A proline juts from the loop between two helices of the target, the DUF982 domain-containing protein from Sinorhizobium, with arginines and a lysine lined up on one side and acidic residues on the other. The binder is a 93-residue minibinder. All structures here are models, and every effect on binding is a computed judgment of the modelled interface, never a measurement.

The target: MFNPEMIWMLPVSLRPRDGTEHIFSTVNDALDFLEADWSLRRGRKHNRAVQACRRALNRVTPVAIAREAFIDACLEAGMTVDVMEPQVIRSGSGGQRSIA

The starting binder: SDDDDDDVRPYRIPLKIDPDSPNLKEDLKKELMEDFELDDENLISVEIEKEGDTLKVILTLIFLGKGRVYNLIGYLIEFDGKPYFEIEELFLQ

Folding the sequences together gives this model.
Amino acid sequence: MFNPEMIWMLPVSLRPRDGTEHIFSTVNDALDFLEADWSLRRGRKHNRAVQACRRALNRVTPVAIAREAFIDACLEAGMTVDVMEPQVIRSGSGGQRSIA
Amino acid sequence: SDDDDDDVRPYRIPLKIDPDSPNLKEDLKKELMEDFELDDENLISVEIEKEGDTLKVILTLIFLGKGRVYNLIGYLIEFDGKPYFEIEELFLQ
């Protein structure tokens, strides 16, 4: 079963050279960063990321593709990018490791 | 609680293709690549096959920054007399 909205729930963590971590969980936050807070060189990947994010907000591009375009733009700009995996929901069923 | 739409809509991408085009598969591929901001560097493979009265599309995509590979599966459909691409699956390989 596919839901494009769930894939962007994989946060993107950015580390500028100063080491301050910035976490992005939505297309809106990524687009705000690309447009309002971008003081870096605006290369080809920057333009593609802006377009992909805008198209995702208009539901004409999957959010996962916009996320990848955003990652590529940040890497082009020289940032360190860590991609977080989906948070595993740990329930007591089948995963019990110890009993207190 | 009002008429404003806050429903989660099916992921349907409006298309400009002519569904009766003699080059329908090529037209569909070209438009999907444009719509998704993809070029040849992103496309590992594309399979487009007739399935009943529609086309099934399977894309295998790579995003070179982190080397991540995705599979996208979808269908050409019509809604309200207009063509759309409806995504069934999009998952990290």

That proline is the target's Pro62, and the binder initially surrounds it with Tyr11, Phe36, Ile87 and Leu90. An acidic binder loop faces the target's Arg44, Lys45, Arg48 and Arg55, while the binder's third and fourth strands meet the helix bearing the target's Ile65 and Glu68. Each trial modifies the template, meaning the best design so far.

Trial 1 makes the replacements L38W, G65Y and R68W. The binder's Leu38 grazes target Arg48, the Gly65 backbone hydrogen-bonds to target Asp72, and Arg68 forms a salt bridge with target Glu68. The predicted result is a large loss of binding relative to the template. The variant finds no convincing placement on the target. Three bulky aromatics may crowd the interface, and one removes a charge pair, but their effects cannot be separated.

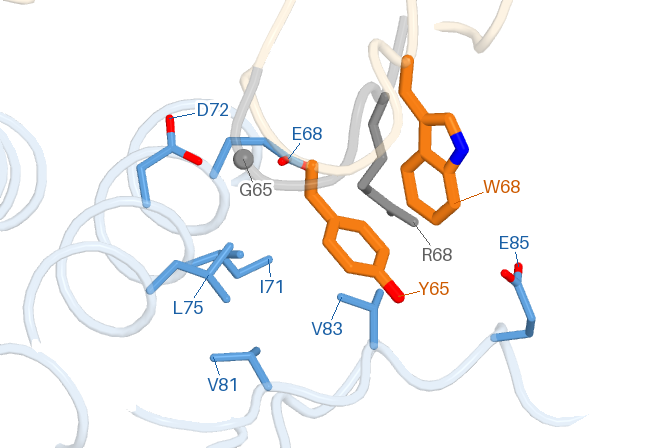
R68W and G65Y laid onto the earlier pose near target Glu68, Ile71 and Asp72, with old side chains gray, new ones orange and target residues blue. Only one of the repeated predictions is pictured each time, with dashes for its possible hydrogen bonds; a bond that most other predictions lack is treated as absent in the text.

Trial 2 brings D3G and D4F to the binder's acidic N-terminal tail, where neither aspartate has a lasting target contact. The pair is expected to strengthen the complex, and it becomes the template. Neither new residue makes a steady contact either, but the pose shifts: the binder's Asp6 settles against target Met9, and Asp7 hydrogen-bonds to the backbone of target Met9 and Ala64. Perhaps a less charged tail lies down more readily, though the contacts credit neither replacement directly.

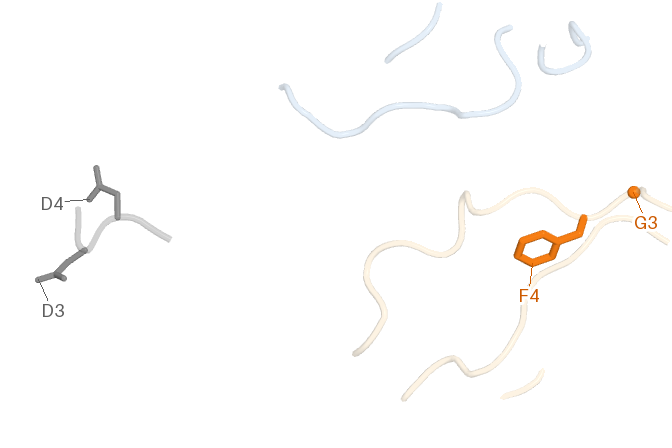
D4F and D3G, with the old binder laid onto the new pose and no target residue close enough to draw.

Trial 3 combines E37A, N42F and R68K. The binder's Glu37 lies against target Gln51 and Ala52 and pairs with Arg55. Asn42 hydrogen-bonds to target Arg48, and Arg68 touches target Glu68 and Val83. With these in place, the target is predicted to be engaged far worse than by the template. No reliable pose emerges. Lysine keeps the charge at position 68, so I suspect the two polar side chains removed opposite the target's arginines.

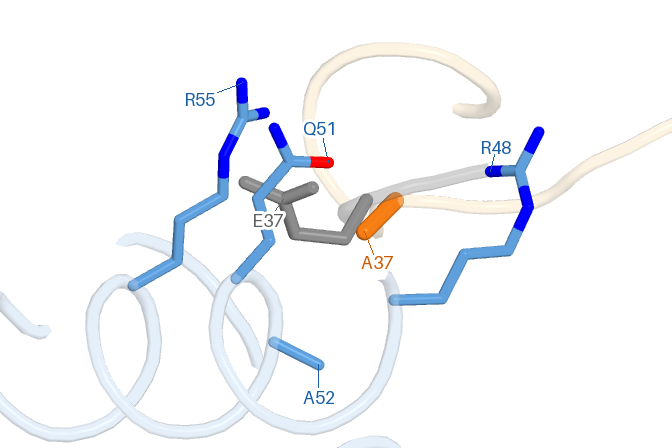
E37A beside target Arg48, Gln51, Ala52 and Arg55.

Trial 4 joins E37A to I13W and D35Y. Besides Glu37's salt bridge, this involves the binder's Ile13 and Asp35, which both rest on target Val60, with the Asp35 backbone bonding to target Thr61. If these replacements are made, binding is likely to be much poorer. The model cannot settle on a complex. Losing two acids near target Arg55 could do that, as could forcing two large rings against one valine.

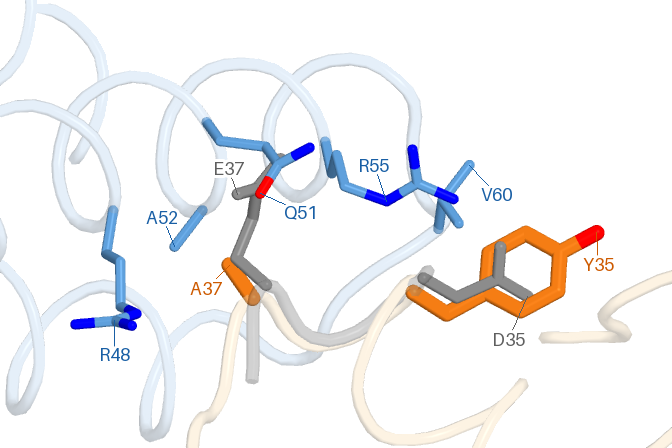
E37A and D35Y near target Arg48, Arg55 and Val60.

Trial 5 tests D39E and K66T. The binder's Asp39 pairs with target Arg48, while Lys66 reaches across target Leu75 to Val81. The computed result is about parity with the template, which stays as it is. Glu39 switches to target Arg44, and the shorter Thr66 nestles against target Ile71 and hydrogen-bonds to Glu68. The pose shifts and the binder's Asp7 loses its hydrogen bonds, so gains and losses seem to cancel.

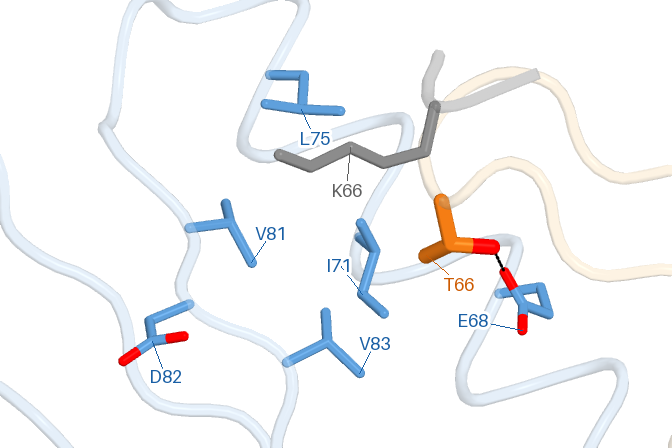
K66T among target Glu68, Ile71, Leu75 and Val81.

Trial 6 repeats D39E and K66T and adds D6E, at a tail aspartate that leans on target Met9. This set is expected to strengthen the complex, and all three replacements are carried forward. Glu6 rests on target Ala64 and forms a salt bridge with Arg67, while Thr66 now also reaches target Arg97 and Ile99. Only D6E distinguishes this from trial 5, so in this background the gain belongs to it, probably because one extra methylene brings the carboxylate within reach of the arginine.

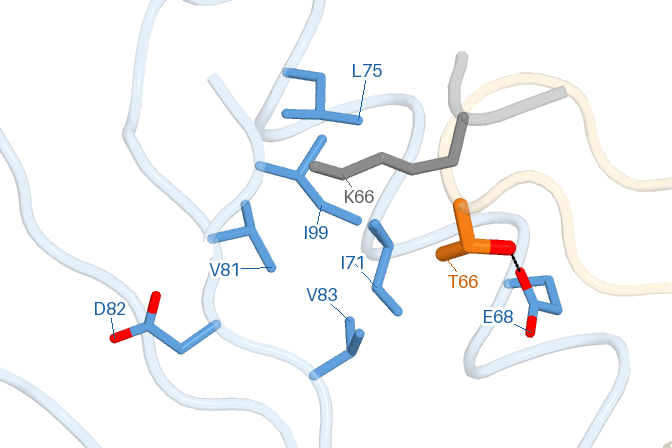
K66T with target Glu68, Ile71, Val83 and Ile99.

Trial 7 makes F4Y and L92Y. In the new template the binder's Phe4 lies against target Met9, Leu10 and Pro86, and Leu92 shares that proline. With both tyrosines in place, the target is predicted to be engaged less well. Tyr4 keeps only target Met9, while Tyr92 takes up Leu10 and Pro86. The two rings may be competing for a small nonpolar patch that has little use for hydroxyls.

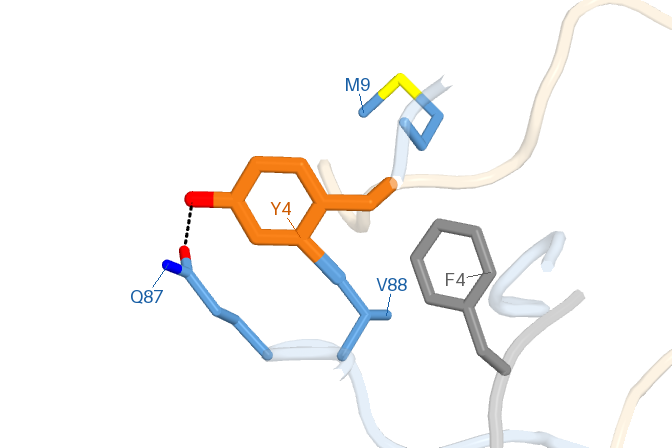
F4Y near target Met9, Gln87 and Val88, with the old binder laid onto the new pose.

Trial 8 pairs E41F with Y70E. The binder's Glu41 forms a salt bridge with target Lys45, and Tyr70 lies on target Glu68, hydrogen-bonding to it and to Arg67. If both are replaced, binding is likely to be much poorer. No trustworthy pose results. One replacement deletes a charge pair and the other sets a carboxylate beside the target's glutamate, and either could be costly.

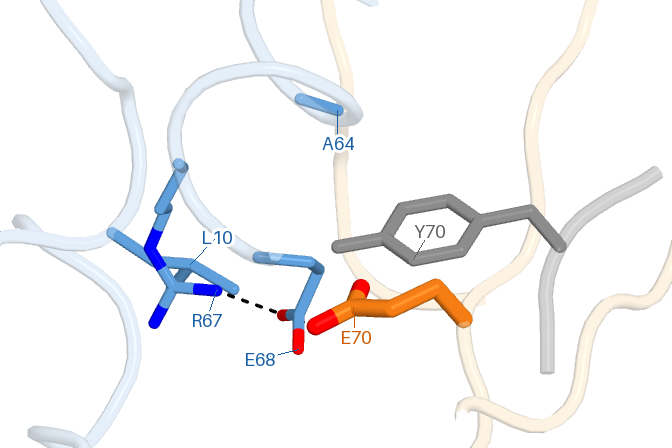
Y70E near target Ala64, Arg67 and Glu68.

Trial 9 introduces S1G and F63L. The binder's Ser1 has no stable partner, whereas Phe63, on the third strand, covers target Ile65 and Glu68. The prediction is a loss relative to the template. Leu63 touches the same two residues, but the pose shifts and Glu6 parts from target Arg67. A leucine may fill this space less well than a flat ring.

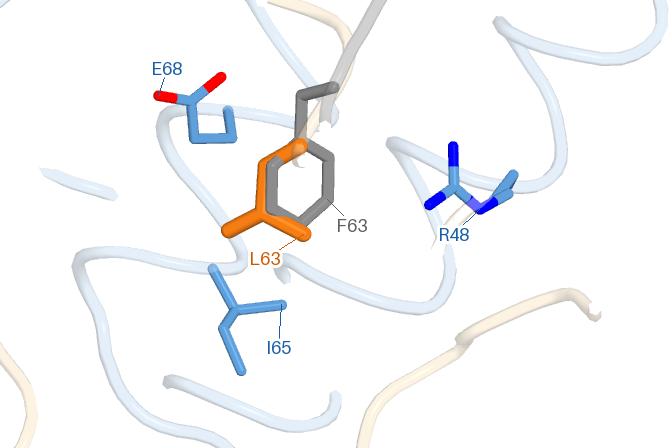
F63L beside target Arg48, Ile65 and Glu68.

Trial 10 combines Y11F, E37W and R68M. The binder's Tyr11 hydrogen-bonds to the backbone of target Thr61, Glu37 pairs with target Arg55, and Arg68 bonds to target Glu68 and the Met84 backbone. The set is expected to weaken the complex. Phe11 spreads over target Arg59 to Pro62, Trp37 lies on target Arg48 and Gln51, and Met68 retains only target Val83. Nonpolar contact apparently does not repay the lost salt bridges and hydrogen bonds.

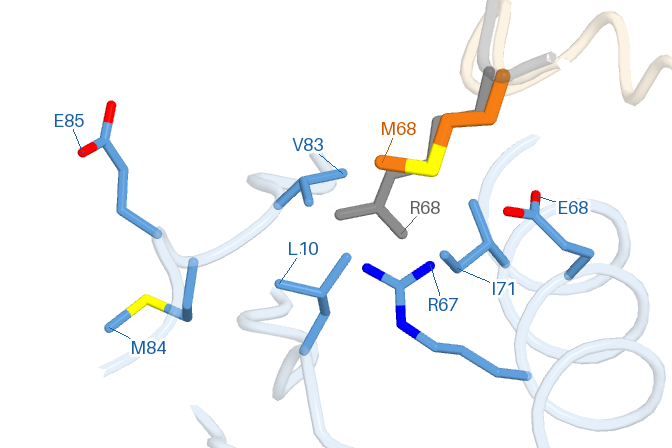
R68M among target Arg67, Glu68, Val83 and Met84.

Trial 11 makes E6R, F36K and F63K. The binder's Glu6 pairs with target Arg67, Phe36 covers target Thr61, Pro62 and Ile65, and Phe63 shares that isoleucine. With these in place, the target is predicted to be engaged far worse. The model offers no dependable arrangement. Arginine would face a like charge, and the lysines put charges where rings covered nonpolar surface, so all three are plausible causes.

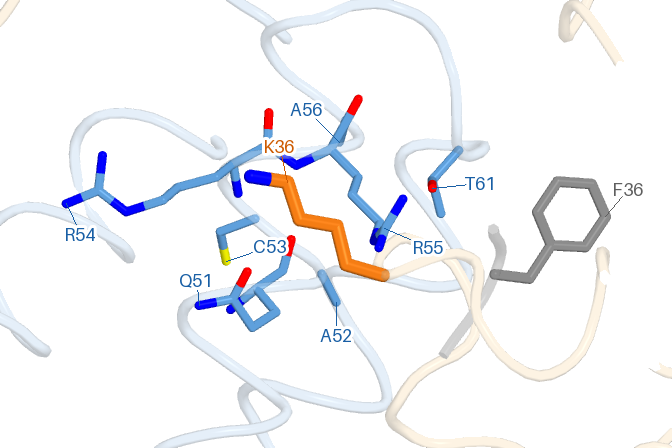
F36K laid onto the earlier pose near target Ala52, Arg55, Ala56 and Thr61.

Trial 12 brings F4I, V8L and F63N. The binder's Phe4 sits on the target's Met9 patch, Val8 has no regular contact, and Phe63 lies over target Ile65. If these replacements are made, binding is likely to be much poorer. Ile4 loses the patch, Leu8 finds target Phe2, and Asn63 hydrogen-bonds to target Glu68 and Asp72 but leaves Ile65. The binder shifts and Glu6 loses its salt bridge, suggesting that the two rings help hold the pose.

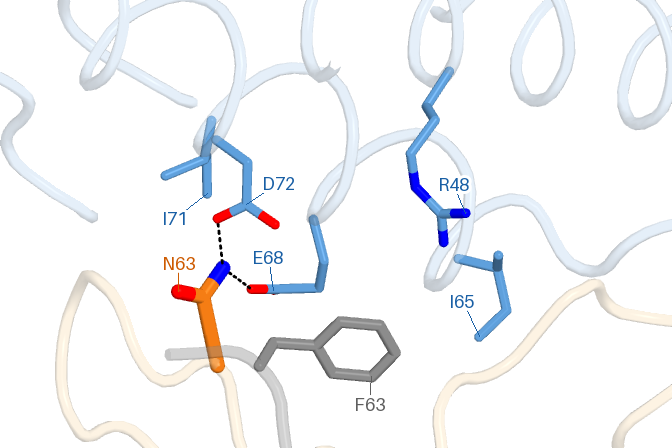
F63N near target Ile65, Glu68 and Asp72.

Trial 13 tests D7Y and I87A. The binder's Asp7 only brushes target Met9, while Ile87, on the fifth strand, presses against target Pro62. The computed outcome is weaker binding than the template's. Neither new side chain holds a contact. Alanine is presumably too short to reach the proline, although the tyrosine may share the blame.

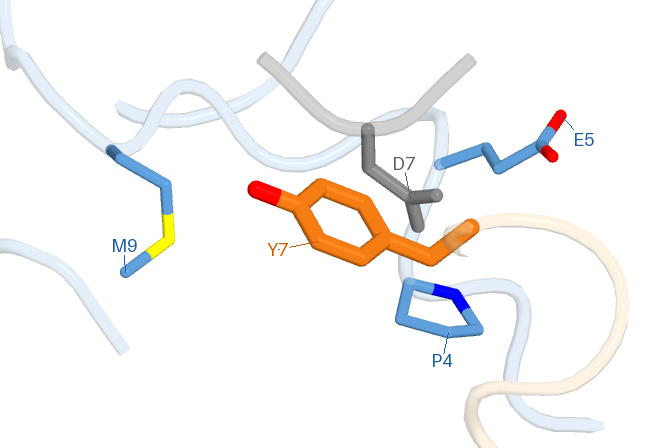
D7Y near target Pro4, Glu5 and Met9, with the old binder laid onto the new pose.

Trial 14 makes S1D and E34I. The binder's Ser1 is free of the target, and Glu34, in the helix, barely reaches target Arg55. The pair is expected to weaken the complex. Neither new residue engages the target, yet the pose shifts and Thr66 lets go of target Arg97 and Ile99. The local contacts do not explain this loss.

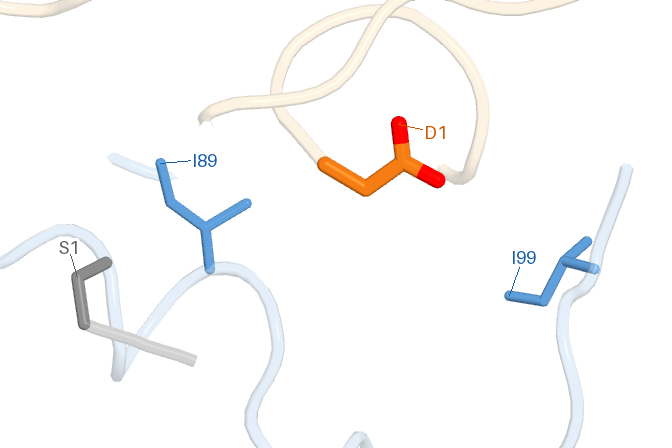
S1D near target Ile89 and Ile99, with the old binder laid onto the new pose.

Trial 15 combines S1L, at the same free terminus, with E37N, at the glutamate that spans target Gln51, Ala52 and Arg55. With these in place, the target is predicted to be engaged less well. Leu1 picks up target Pro86, and Asn37 hydrogen-bonds to target Gln51 while keeping the backbone bond to Arg48. Being short and neutral, it gives up the Arg55 salt bridge, which is the likelier cost.

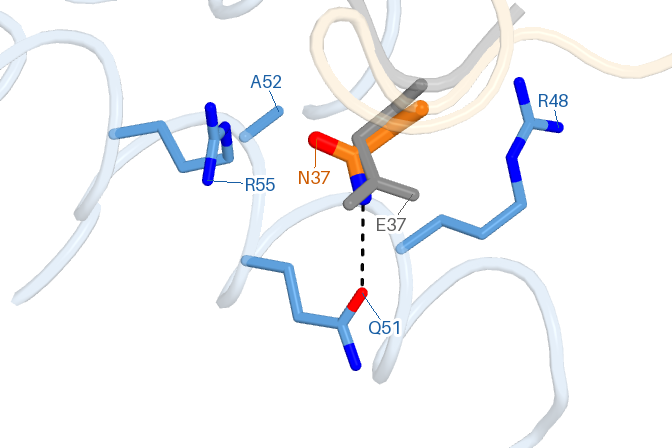
E37N beside target Arg48, Gln51, Ala52 and Arg55.

Trial 16 introduces R12Q and L61V on the binder's first and third strands. Arg12 has no persistent contact, and Leu61 just skims target Ile65. If both are replaced, binding is likely to be poorer. Neither new residue holds on to the target, and in the shifted pose Phe4 leaves its patch. The cause is unclear, though a smaller side chain at 61 may alter the binder's own packing.

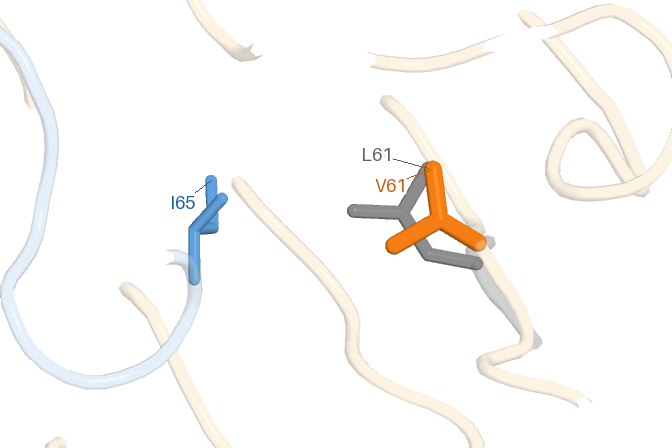
L61V next to target Ile65.

Trial 17 makes F4L, E6P and E41D. The binder's Phe4 covers target Met9, Leu10 and Pro86, while Glu6 and Glu41 pair with target Arg67 and Lys45, respectively. The predicted result is a large loss relative to the template. Leu4 moves to target Pro62, and Pro6 and Asp41 are left without partners. Proline has no charge and aspartate has less reach, which probably explains why both salt bridges disappear.

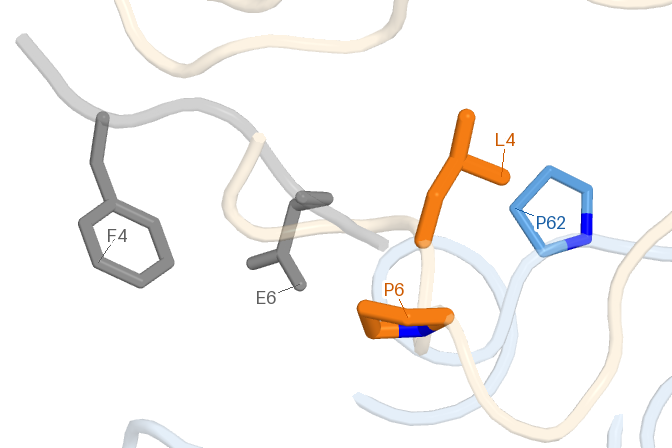
F4L and E6P near target Pro62, with the old binder laid onto the new pose.

The best design overall is the template from trial 6, carrying D3G, D4F, D6E, D39E and K66T. It is predicted to bind far better than the starting binder, with a confidently modelled interface.

Its sequence: SDGFDEDVRPYRIPLKIDPDSPNLKEDLKKELMEDFELEDENLISVEIEKEGDTLKVILTLIFLGTGRVYNLIGYLIEFDGKPYFEIEELFLQ

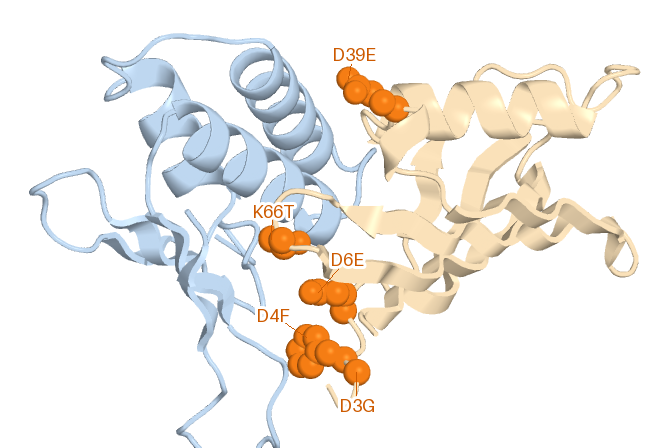
The whole final complex, with the target pale blue, the binder pale orange and the side chains that differ from the start as orange spheres.

The predictions favor a nonpolar collar around the target's Val60, Pro62 and Ile65, supplied by the binder's Tyr11, Ile13, Phe36, Phe63, Ile87 and Leu90. Opposite the target's basic helix they favor acids, with Asp35 and Glu37 at Arg55, Glu39 at Arg44 and Glu41 at Lys45. Around target Glu68, the binder's Thr66, Arg68 and Tyr70 supply hydrogen bonds and a countercharge. In the binder's tail, Phe4 suits the patch at target Met9, Leu10 and Pro86, and glutamate at position 6, reaching target Arg67, is the one replacement whose predicted benefit is isolated.

The remaining preferences come from grouped replacements and are less certain individually. They argue against shrinking or charging the nonpolar collar, neutralizing or shortening the glutamates that pair with the target, and exchanging polar partners for bulky aromatics.